# Side-chain swaps in a minibinder against Flavobacteriales restriction endonuclease subunit R

Target sequence: MDSPMPSLKWPAAPLQTRQPDKGKMEVLCLARKKWVVLEPEEWVRQHVIHHLNAVLGYPLGCMSVEHQLTLNGMSRRADIVAFTPDGTPRILVECKAPNVALNQDAVSQAARYNLVLQVPVLLVTNGLKHAAFGLDDQGHASPLAQLPTCPGL

Starting binder: MIKYGGYELTEEQYAYELLYKYAKAGEEMRAKMSNEEANEKAFNMTDEELKKMADEVREKLAKEGKLLLEKN

Folding the sequences together gives this model.
């Protein structure tokens, strides 16, 4: 029996799971439109995707999961970038498994990405704990109590 | 609780402090150089160099009384 997924501090999501006869449990990722292996970090990621879509109104087609950034031939990857419908990046999320502490190593990866992308909202979460930071239109950073809803149009 | 910079923090408070120092480091970089130069530097720095830069910025903020922890 695969280990059960832990309860998270994110609202429950109506995720679709399946157990292949000879494989690990899988979850349907609606943003990527494919079945992926259900690992603890993926469990967190799918809850965040659901929240961004169903609660905050970001369309699934406006999310890039495992978003790749390339500069000077080097490639780095972010977990989720949610875009507004006009194609502007709005929220960058770094997801970790629930047993991973939000420490220097976990935070630095997301922070480096945002030094380059300068997405106005940065979230780091392990599904149990999280920190969100926003940049205003002058580039000044402040903590956020709430993630922004998707703007219209 | 996590001990950081003379404070005892919850894990979430610690994550906020870490994010803040990196954000402020980014602000300092962009004040000194073009966006293109800042992007290249941020992309190419080792994790240790990035941490050192951010820690130096945090020390400046602490001396100026501008840490998040000091805003209550």
């Amino acid at each position: 029996m695969d280990s059960p997924m832990p309860s998270l501090k994110w609202p429950a999501a109506p995720l679709q799971t399946r157990q292949p006869d000879k494989g690990k449990m899988e979850v349907l990722c609606l943003a990527r439109k494919k079945w992926v292996v259900l690992e603890p970090e993926e469990w967190v990621r799918q809850h965040v995707i659901h929240h961004l879509n169903a609660v905050l109104g970001y369309p699934l087609g406006c999310m890039s999961v495992e978003h790749q950034l390339t500069l000077n031939g080097m490639s780095r990857r972010a977990d989720i970038v949610a875009f507004t419908p006009d194609g502007t990046p709005r929220i960058l999320v770094e997801c970790k498994a629930p047993n991973v502490a939000l420490n220097q190593d976990a935070v630095s990866q997301a922070a480096r990405y945002n030094l380059v992308l300068q997405v106005p909202v940065l979230l780091v979460t392990n599904g149990l704990k999280h920190a969100a930071f926003g940049l205003d239109d002058q580039g000044h950073a402040s903590p956020l109590a709430q993630l922004p809803t998707c703007p219209g149009l | 609780m996590i001990k950081y910079g003379g404070y005892e923090l919850t894990e979430e408070q610690y994550a906020y402090e870490l994010l803040y120092k990196y954000a402020k480091a980014g602000e300092e970089m962009r004040a000194k150089m073009s966006n293109e130069e800042a992007n290249e530097k941020a992309f190419n720095m080792t994790d240790e160099e990035l941490k050192k830069m951010a820690d130096e910025v945090r020390e400046k903020l602490a001396k100026e009384g501008k840490l998040l922890l000091e805003k209550n």

Nothing here was tested at the bench: all structures and changes in binding are a model's predictions.

## Round 1: p.Tyr20Leu

What does leucine do in place of Tyr20, in the binder's first helix?

Prediction: The variant scores far below the starting design. Tyr20 rests against target Phe133, whereas with leucine the model cannot place the binder reliably. A broad aromatic ring probably supports this contact better than a short, branched side chain. The start remains the working design.

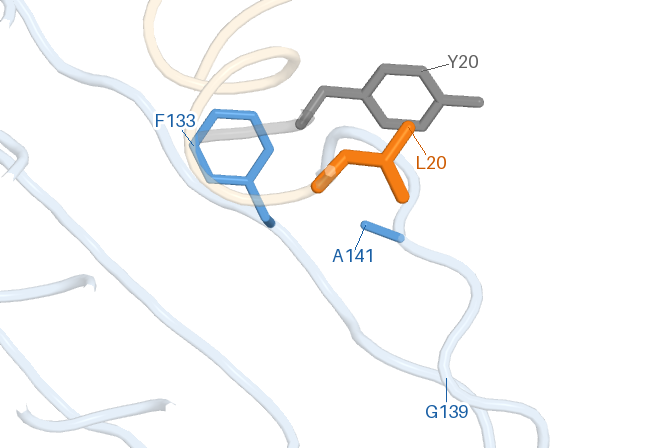
The p.Tyr20Leu swap beside target Phe133, Gly139 and Ala141, with the old side chain gray, the new one orange and target residues blue. In every panel, a dashed line is a polar contact in that particular model; a bond that most other predictions lack is treated as absent in the text.

## Round 2: p.Glu27Gln

How does the first helix respond when Glu27 becomes a neutral amide?

Prediction: Predicted affinity is higher. Glu27 hydrogen-bonds to the backbone of target Ala141; Gln27 instead bonds to the backbone of Gly139 and lies against that residue. An amide can both donate and accept hydrogen bonds, which may suit exposed backbone better than an acid does. Gln27 joins the working design.

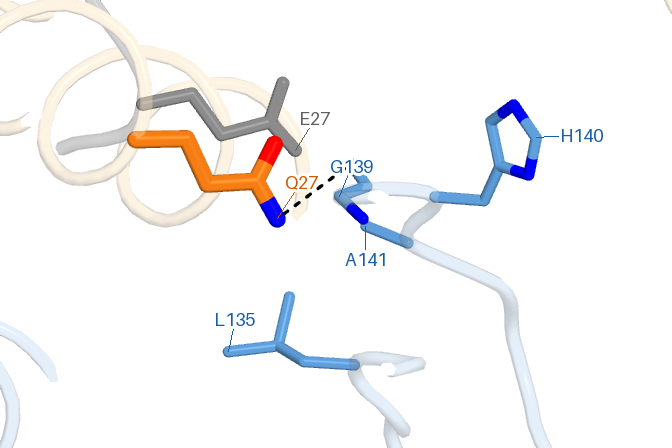
The p.Glu27Gln swap near target Leu135, Gly139, His140 and Ala141.

## Round 3: p.Tyr16Asn

What happens when Tyr16, in the first helix, shrinks to asparagine?

Prediction: Modelled binding is about unchanged. Tyr16 covers target Ala131, Ala132 and Pro143, while Asn16 reaches only Pro143. New contacts elsewhere, including a hydrogen bond from binder Lys24 to the backbone of target Gly139, may offset the loss. The working design keeps Tyr16.

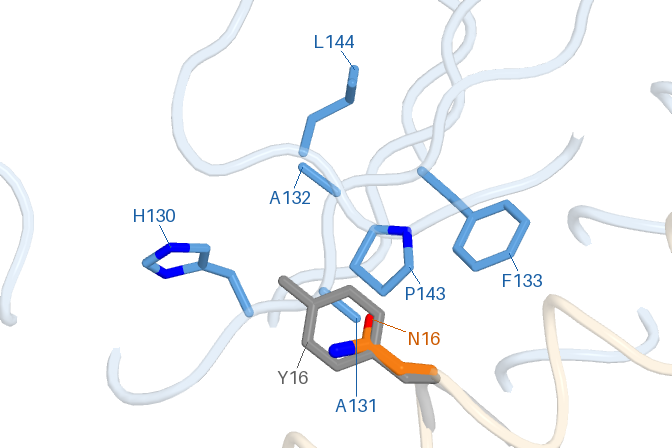
The p.Tyr16Asn swap with target His130 to Phe133, Pro143 and Leu144.

## Round 4: p.Ala23Pro

What follows from replacing Ala23 of the first helix with proline?

Prediction: The swap is predicted to diminish binding greatly. Ala23 sits against target Phe133, and the proline variant yields no dependable binding arrangement. Proline lacks the backbone NH needed mid-helix, so it probably distorts the helix that carries much of the interface. Ala23 stays.

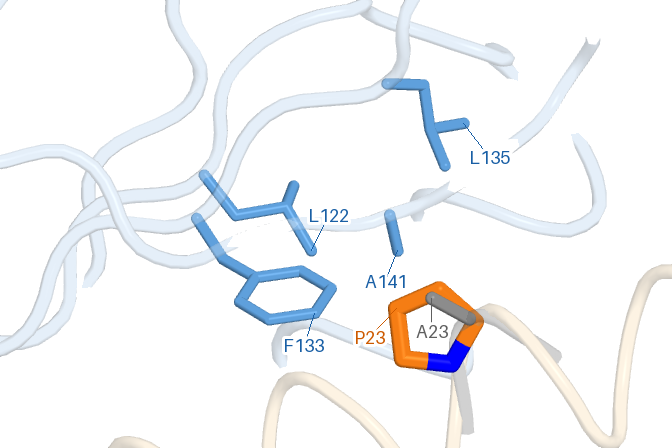
The p.Ala23Pro swap near target Leu122, Phe133, Leu135 and Ala141.

## Round 5: p.Met29Ile

How does isoleucine compare with Met29, late in the first helix?

Prediction: The modelled interaction gets weaker. Both residues touch target Leu115, but the binder's Phe43 loses its backbone hydrogen bond with target Asn72, and its Asp47 loses a salt bridge with target Arg76. Stiffer, beta-branched isoleucine may shift the neighbouring helices. Met29 is retained.

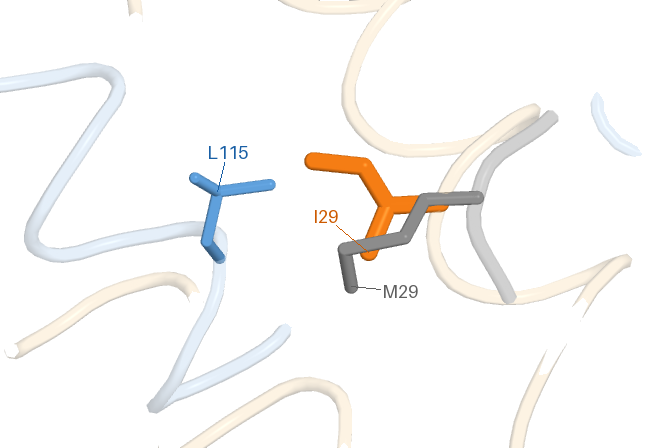
The p.Met29Ile swap beside target Leu115.

## Round 6: p.Tyr22Asn, p.Asn44Gln and p.Leu50Ala

What comes of these swaps, one in each binder helix?

Prediction: Predicted affinity is much lower. Tyr22 spans target Gln104, Val107, Ser108 and Ala111 and hydrogen-bonds to Gln104; Asn22 keeps only Ala111. Binder position 44 stays peripheral, and Ala50 still meets target Arg112, as Leu50 does. Reduced coverage of the target helix is a plausible cause, but no single swap can be blamed. None is kept.

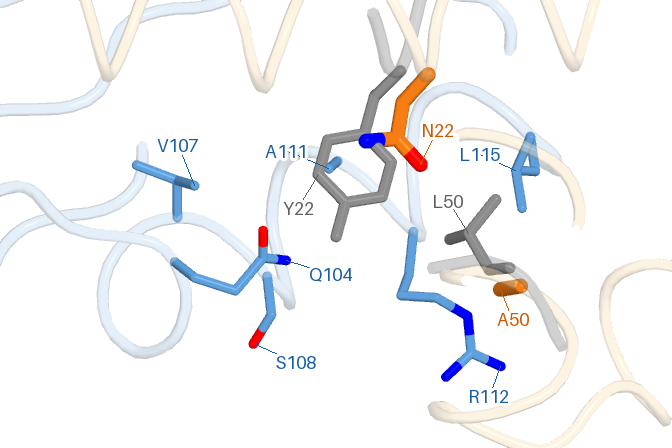
The p.Tyr22Asn and p.Leu50Ala swaps with target Gln104, Val107, Ser108, Ala111, Arg112 and Leu115.

## Round 7: p.Phe43Tyr, p.Leu50Phe and p.Leu68Val

How does the binder fare with these changes to its second helix, third helix and tail?

Prediction: Together they are predicted to boost binding. Tyr43 preserves the contact with target Val116 and the backbone hydrogen bond with Asn72, and adds Leu71. Phe50 extends beyond target Arg112, the partner of Leu50, to Ala111 and Leu115. Val68 gives up the contact Leu68 makes with target Pro143. Wider aromatic packing may explain the net gain, and all three swaps enter the working design.

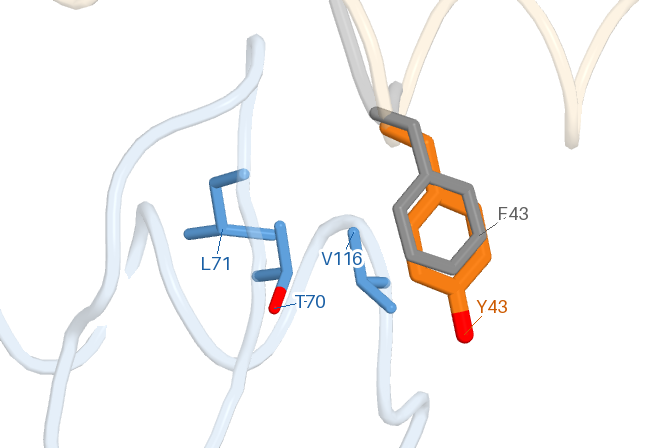
The p.Phe43Tyr swap near target Thr70, Leu71 and Val116.

## Round 8: p.Tyr22Leu

What is the effect of leucine at position 22 of the first helix?

Prediction: This variant scores below the working design. Leu22 still touches target Ser108 and Ala111 but cannot make tyrosine's hydrogen bond to Gln104. Binder Asp47 also loses its salt bridge with target Arg112. Taken with round 6, this suggests that the site prefers a long ring with a polar tip, and Tyr22 stays.

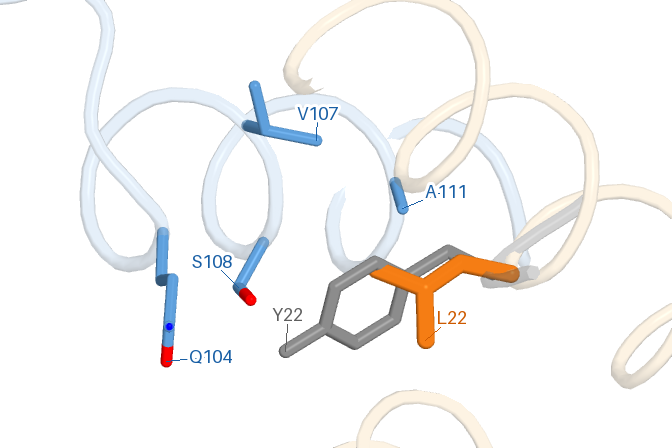
The p.Tyr22Leu swap with target Gln104, Val107, Ser108 and Ala111.

## Round 9: p.Arg30Lys

What changes when the first helix carries lysine instead of Arg30?

Prediction: Predicted affinity is lower. Both side chains hydrogen-bond to the backbone of target Leu115, but only arginine also leans on Gln118. Its flat guanidinium group seems to offer something beyond positive charge. The working design keeps Arg30.

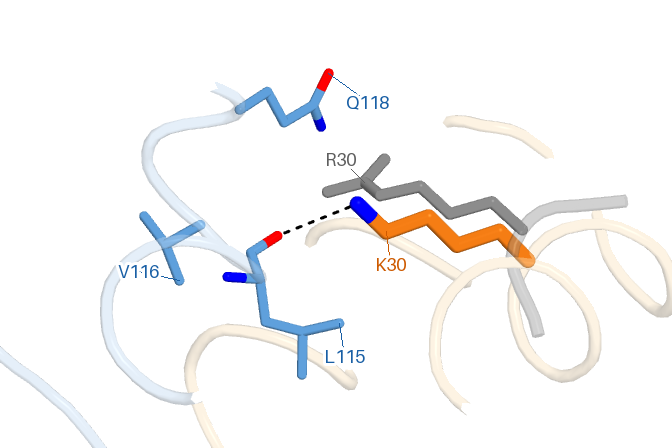
The p.Arg30Lys swap near target Leu115, Val116 and Gln118.

## Round 10: p.Val68Leu

What happens when position 68, in the binder's tail, returns to leucine?

Prediction: The modelled interaction gets stronger. Val68 has no lasting partner, whereas the longer Leu68 reaches target Pro143. Binder Tyr16, Lys24 and Gln27 also gain hydrogen bonds to the backbone of target Ala132, Gly139 and His140, respectively. Leu68 is carried forward. The gain in round 7 therefore probably came from Tyr43, Phe50 or both, despite the valine.

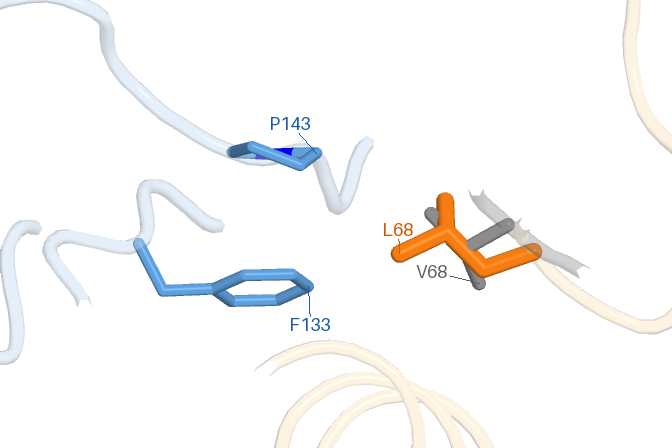
The p.Val68Leu swap beside target Phe133 and Pro143.

## Round 11: p.Ala23Thr, p.Lys24Asn and p.Arg30Asp

How do these three swaps along the first helix affect the complex?

Prediction: The combination scores far below the working design. Thr23 presses on target Ala141, which Ala23 only grazes. Asn24 loses lysine's hydrogen bond to the backbone of target Gly139. Asp30 loses arginine's bond to the backbone of target Leu115 and scarcely reaches Gln118. The shorter side chains at 24 and 30 may simply fall short, although the individual effects cannot be separated. All three are dropped.

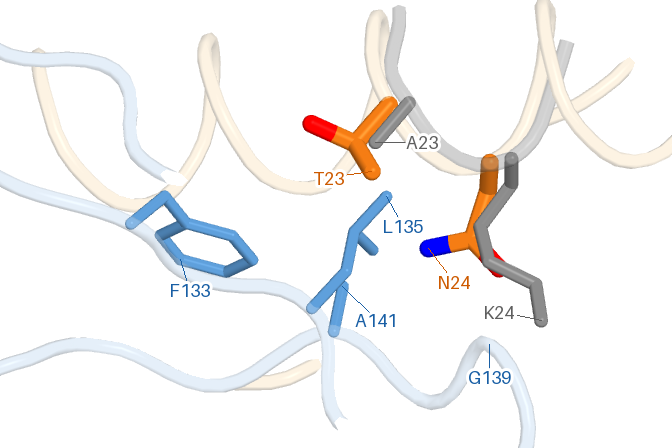
The p.Ala23Thr and p.Lys24Asn swaps with target Phe133, Leu135, Gly139 and Ala141.

## Round 12: p.Glu11Met

What does methionine do in place of Glu11, early in the first helix?

Prediction: It is predicted to diminish binding. Glu11 lies against target Ala101, Leu102 and Lys129, hydrogen-bonds to the Leu102 backbone and forms a salt bridge with Lys129. Met11 retains only the packing against Leu102. A nonpolar side chain apparently cannot replace this polar anchor, so Glu11 stays.

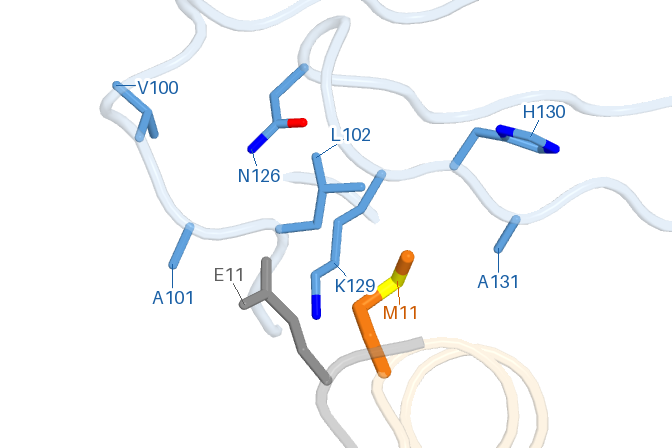
The p.Glu11Met swap among target Val100, Ala101, Leu102, Asn126, Lys129, His130 and Ala131.

## Round 13: p.Lys21Glu

What results from reversing the charge at Lys21 in the first helix?

Prediction: The modelled interaction gets much weaker. Lys21 hydrogen-bonds to target Gln104, while Glu21 finds no stable partner. Binder Tyr16 and Lys24 also lose their bonds to the target backbone, so the effect may spread along the helix. Lys21 is retained.

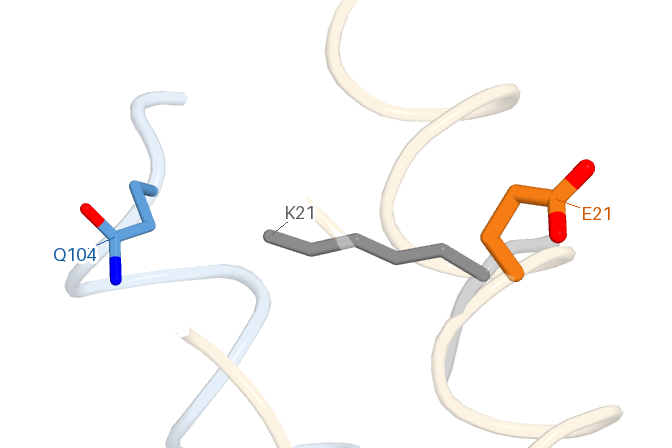
The p.Lys21Glu swap beside target Gln104.

## Round 14: p.Lys51Glu

And the same reversal at Lys51, in the third helix?

Prediction: Predicted affinity stays about level. Lys51 has no consistent target contact, whereas Glu51 hydrogen-bonds to target Gln104 and Ser108. Meanwhile binder Lys21 loses its bond to Gln104, and binder Lys24 its bond to target Gly139, so gains and losses may cancel. This also cautions against blaming round 13 on the Gln104 bond alone. The working design keeps Lys51.

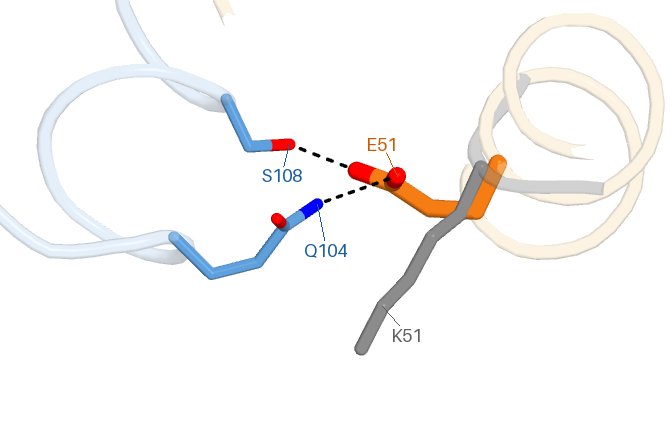
The p.Lys51Glu swap near target Gln104 and Ser108.

## Round 15: p.Glu11Met, p.Tyr14Phe and p.Gln27Ile

What happens when three positions in the first helix become more hydrophobic?

Prediction: Predicted affinity is lower. Met11 touches target Leu102 and Ala131 but again lacks glutamate's salt bridge and hydrogen bond. Phe14 keeps tyrosine's contact with target Asn103 and adds Gln104. Ile27 meets target Gln138, giving up glutamine's hydrogen bonds to the backbone of Asp136 and His140, and the binder shifts on the target. Met11 was unfavorable on its own, so the parts played by the other two remain unclear. None is kept.

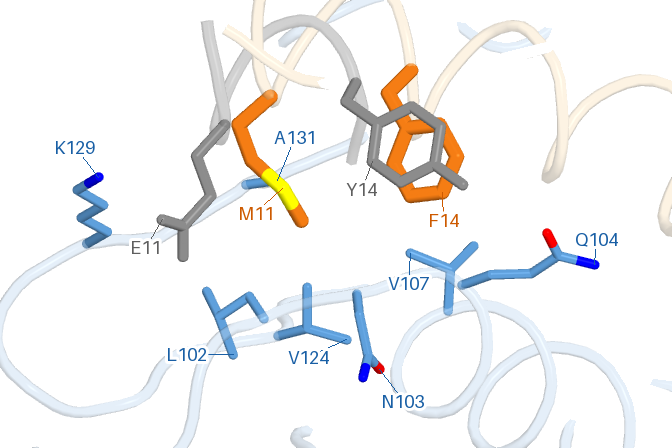
The p.Glu11Met and p.Tyr14Phe swaps with target Leu102, Asn103, Gln104, Val107, Val124, Lys129 and Ala131.

## Round 16: p.Ala42Val

How does valine compare with Ala42 in the second helix?

Prediction: The valine variant scores below the working design. Either residue contacts target Leu115 and Val116 and hydrogen-bonds through its backbone to Arg112, so the local contacts do not explain the drop. Binder Met29 does lose touch with target Leu115, perhaps through crowding. Ala42 stays.

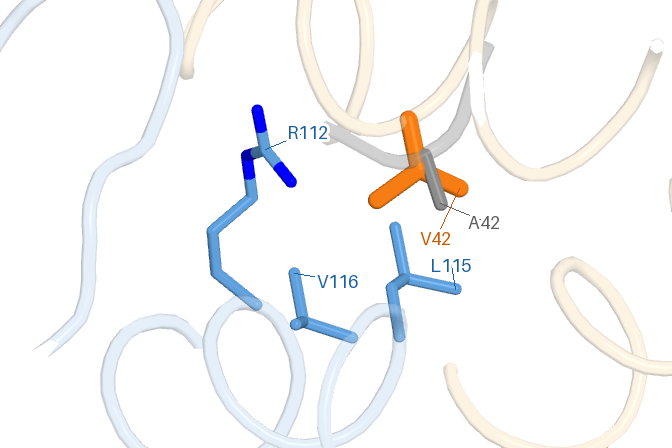
The p.Ala42Val swap beside target Arg112, Leu115 and Val116.

## The final design

The best design overall comes from round 10 and differs from the start by p.Glu27Gln, p.Phe43Tyr and p.Leu50Phe. Its predicted affinity is much higher than the start's, and its interface is modelled with confidence.

Final binder: MIKYGGYELTEEQYAYELLYKYAKAGQEMRAKMSNEEANEKAYNMTDEEFKKMADEVREKLAKEGKLLLEKN

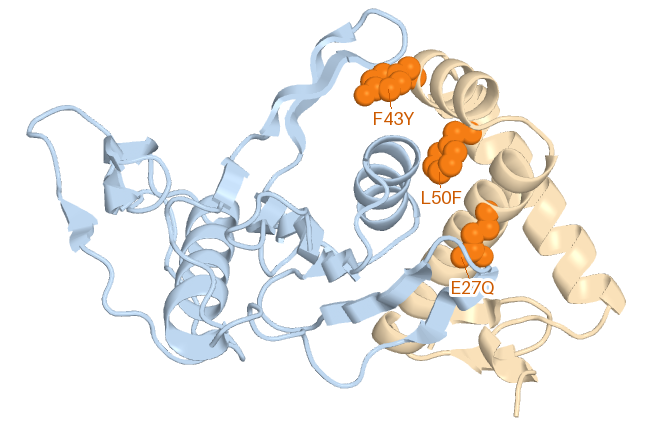
The whole final complex, with the target pale blue, the binder pale orange and the side chains that differ from the start as orange spheres.

## What this target wants from a binder

The predictions favor an unbroken first helix with large rings facing the target: binder Tyr20 against target Phe133, and binder Tyr22 across target Val107, Ser108 and Ala111. Binder Leu18 and Leu19 also pack along this face, though neither was varied.

Around that core, the predictions favor long polar side chains. Binder Glu11 pairs with target Lys129, Lys21 reaches target Gln104, Gln27 bonds to target backbone near Gly139, and Arg30 engages target Leu115 and Gln118.

Beyond the first helix, binder Tyr43 and Phe50 are favored as a pair, covering target Leu71 and the helix from Ala111 to Val116. A small alanine suits binder position 42, and leucine at 68 is long enough to reach target Pro143.

The predictions argue against proline at binder position 23, smaller residues at 20 or 22, beta-branching at 29, 42 or 68, methionine at 11, glutamate at 21 and lysine at 30. Positions 16 and 51 each tolerate the one swap tried, which shows that gaining or losing a contact need not change predicted affinity.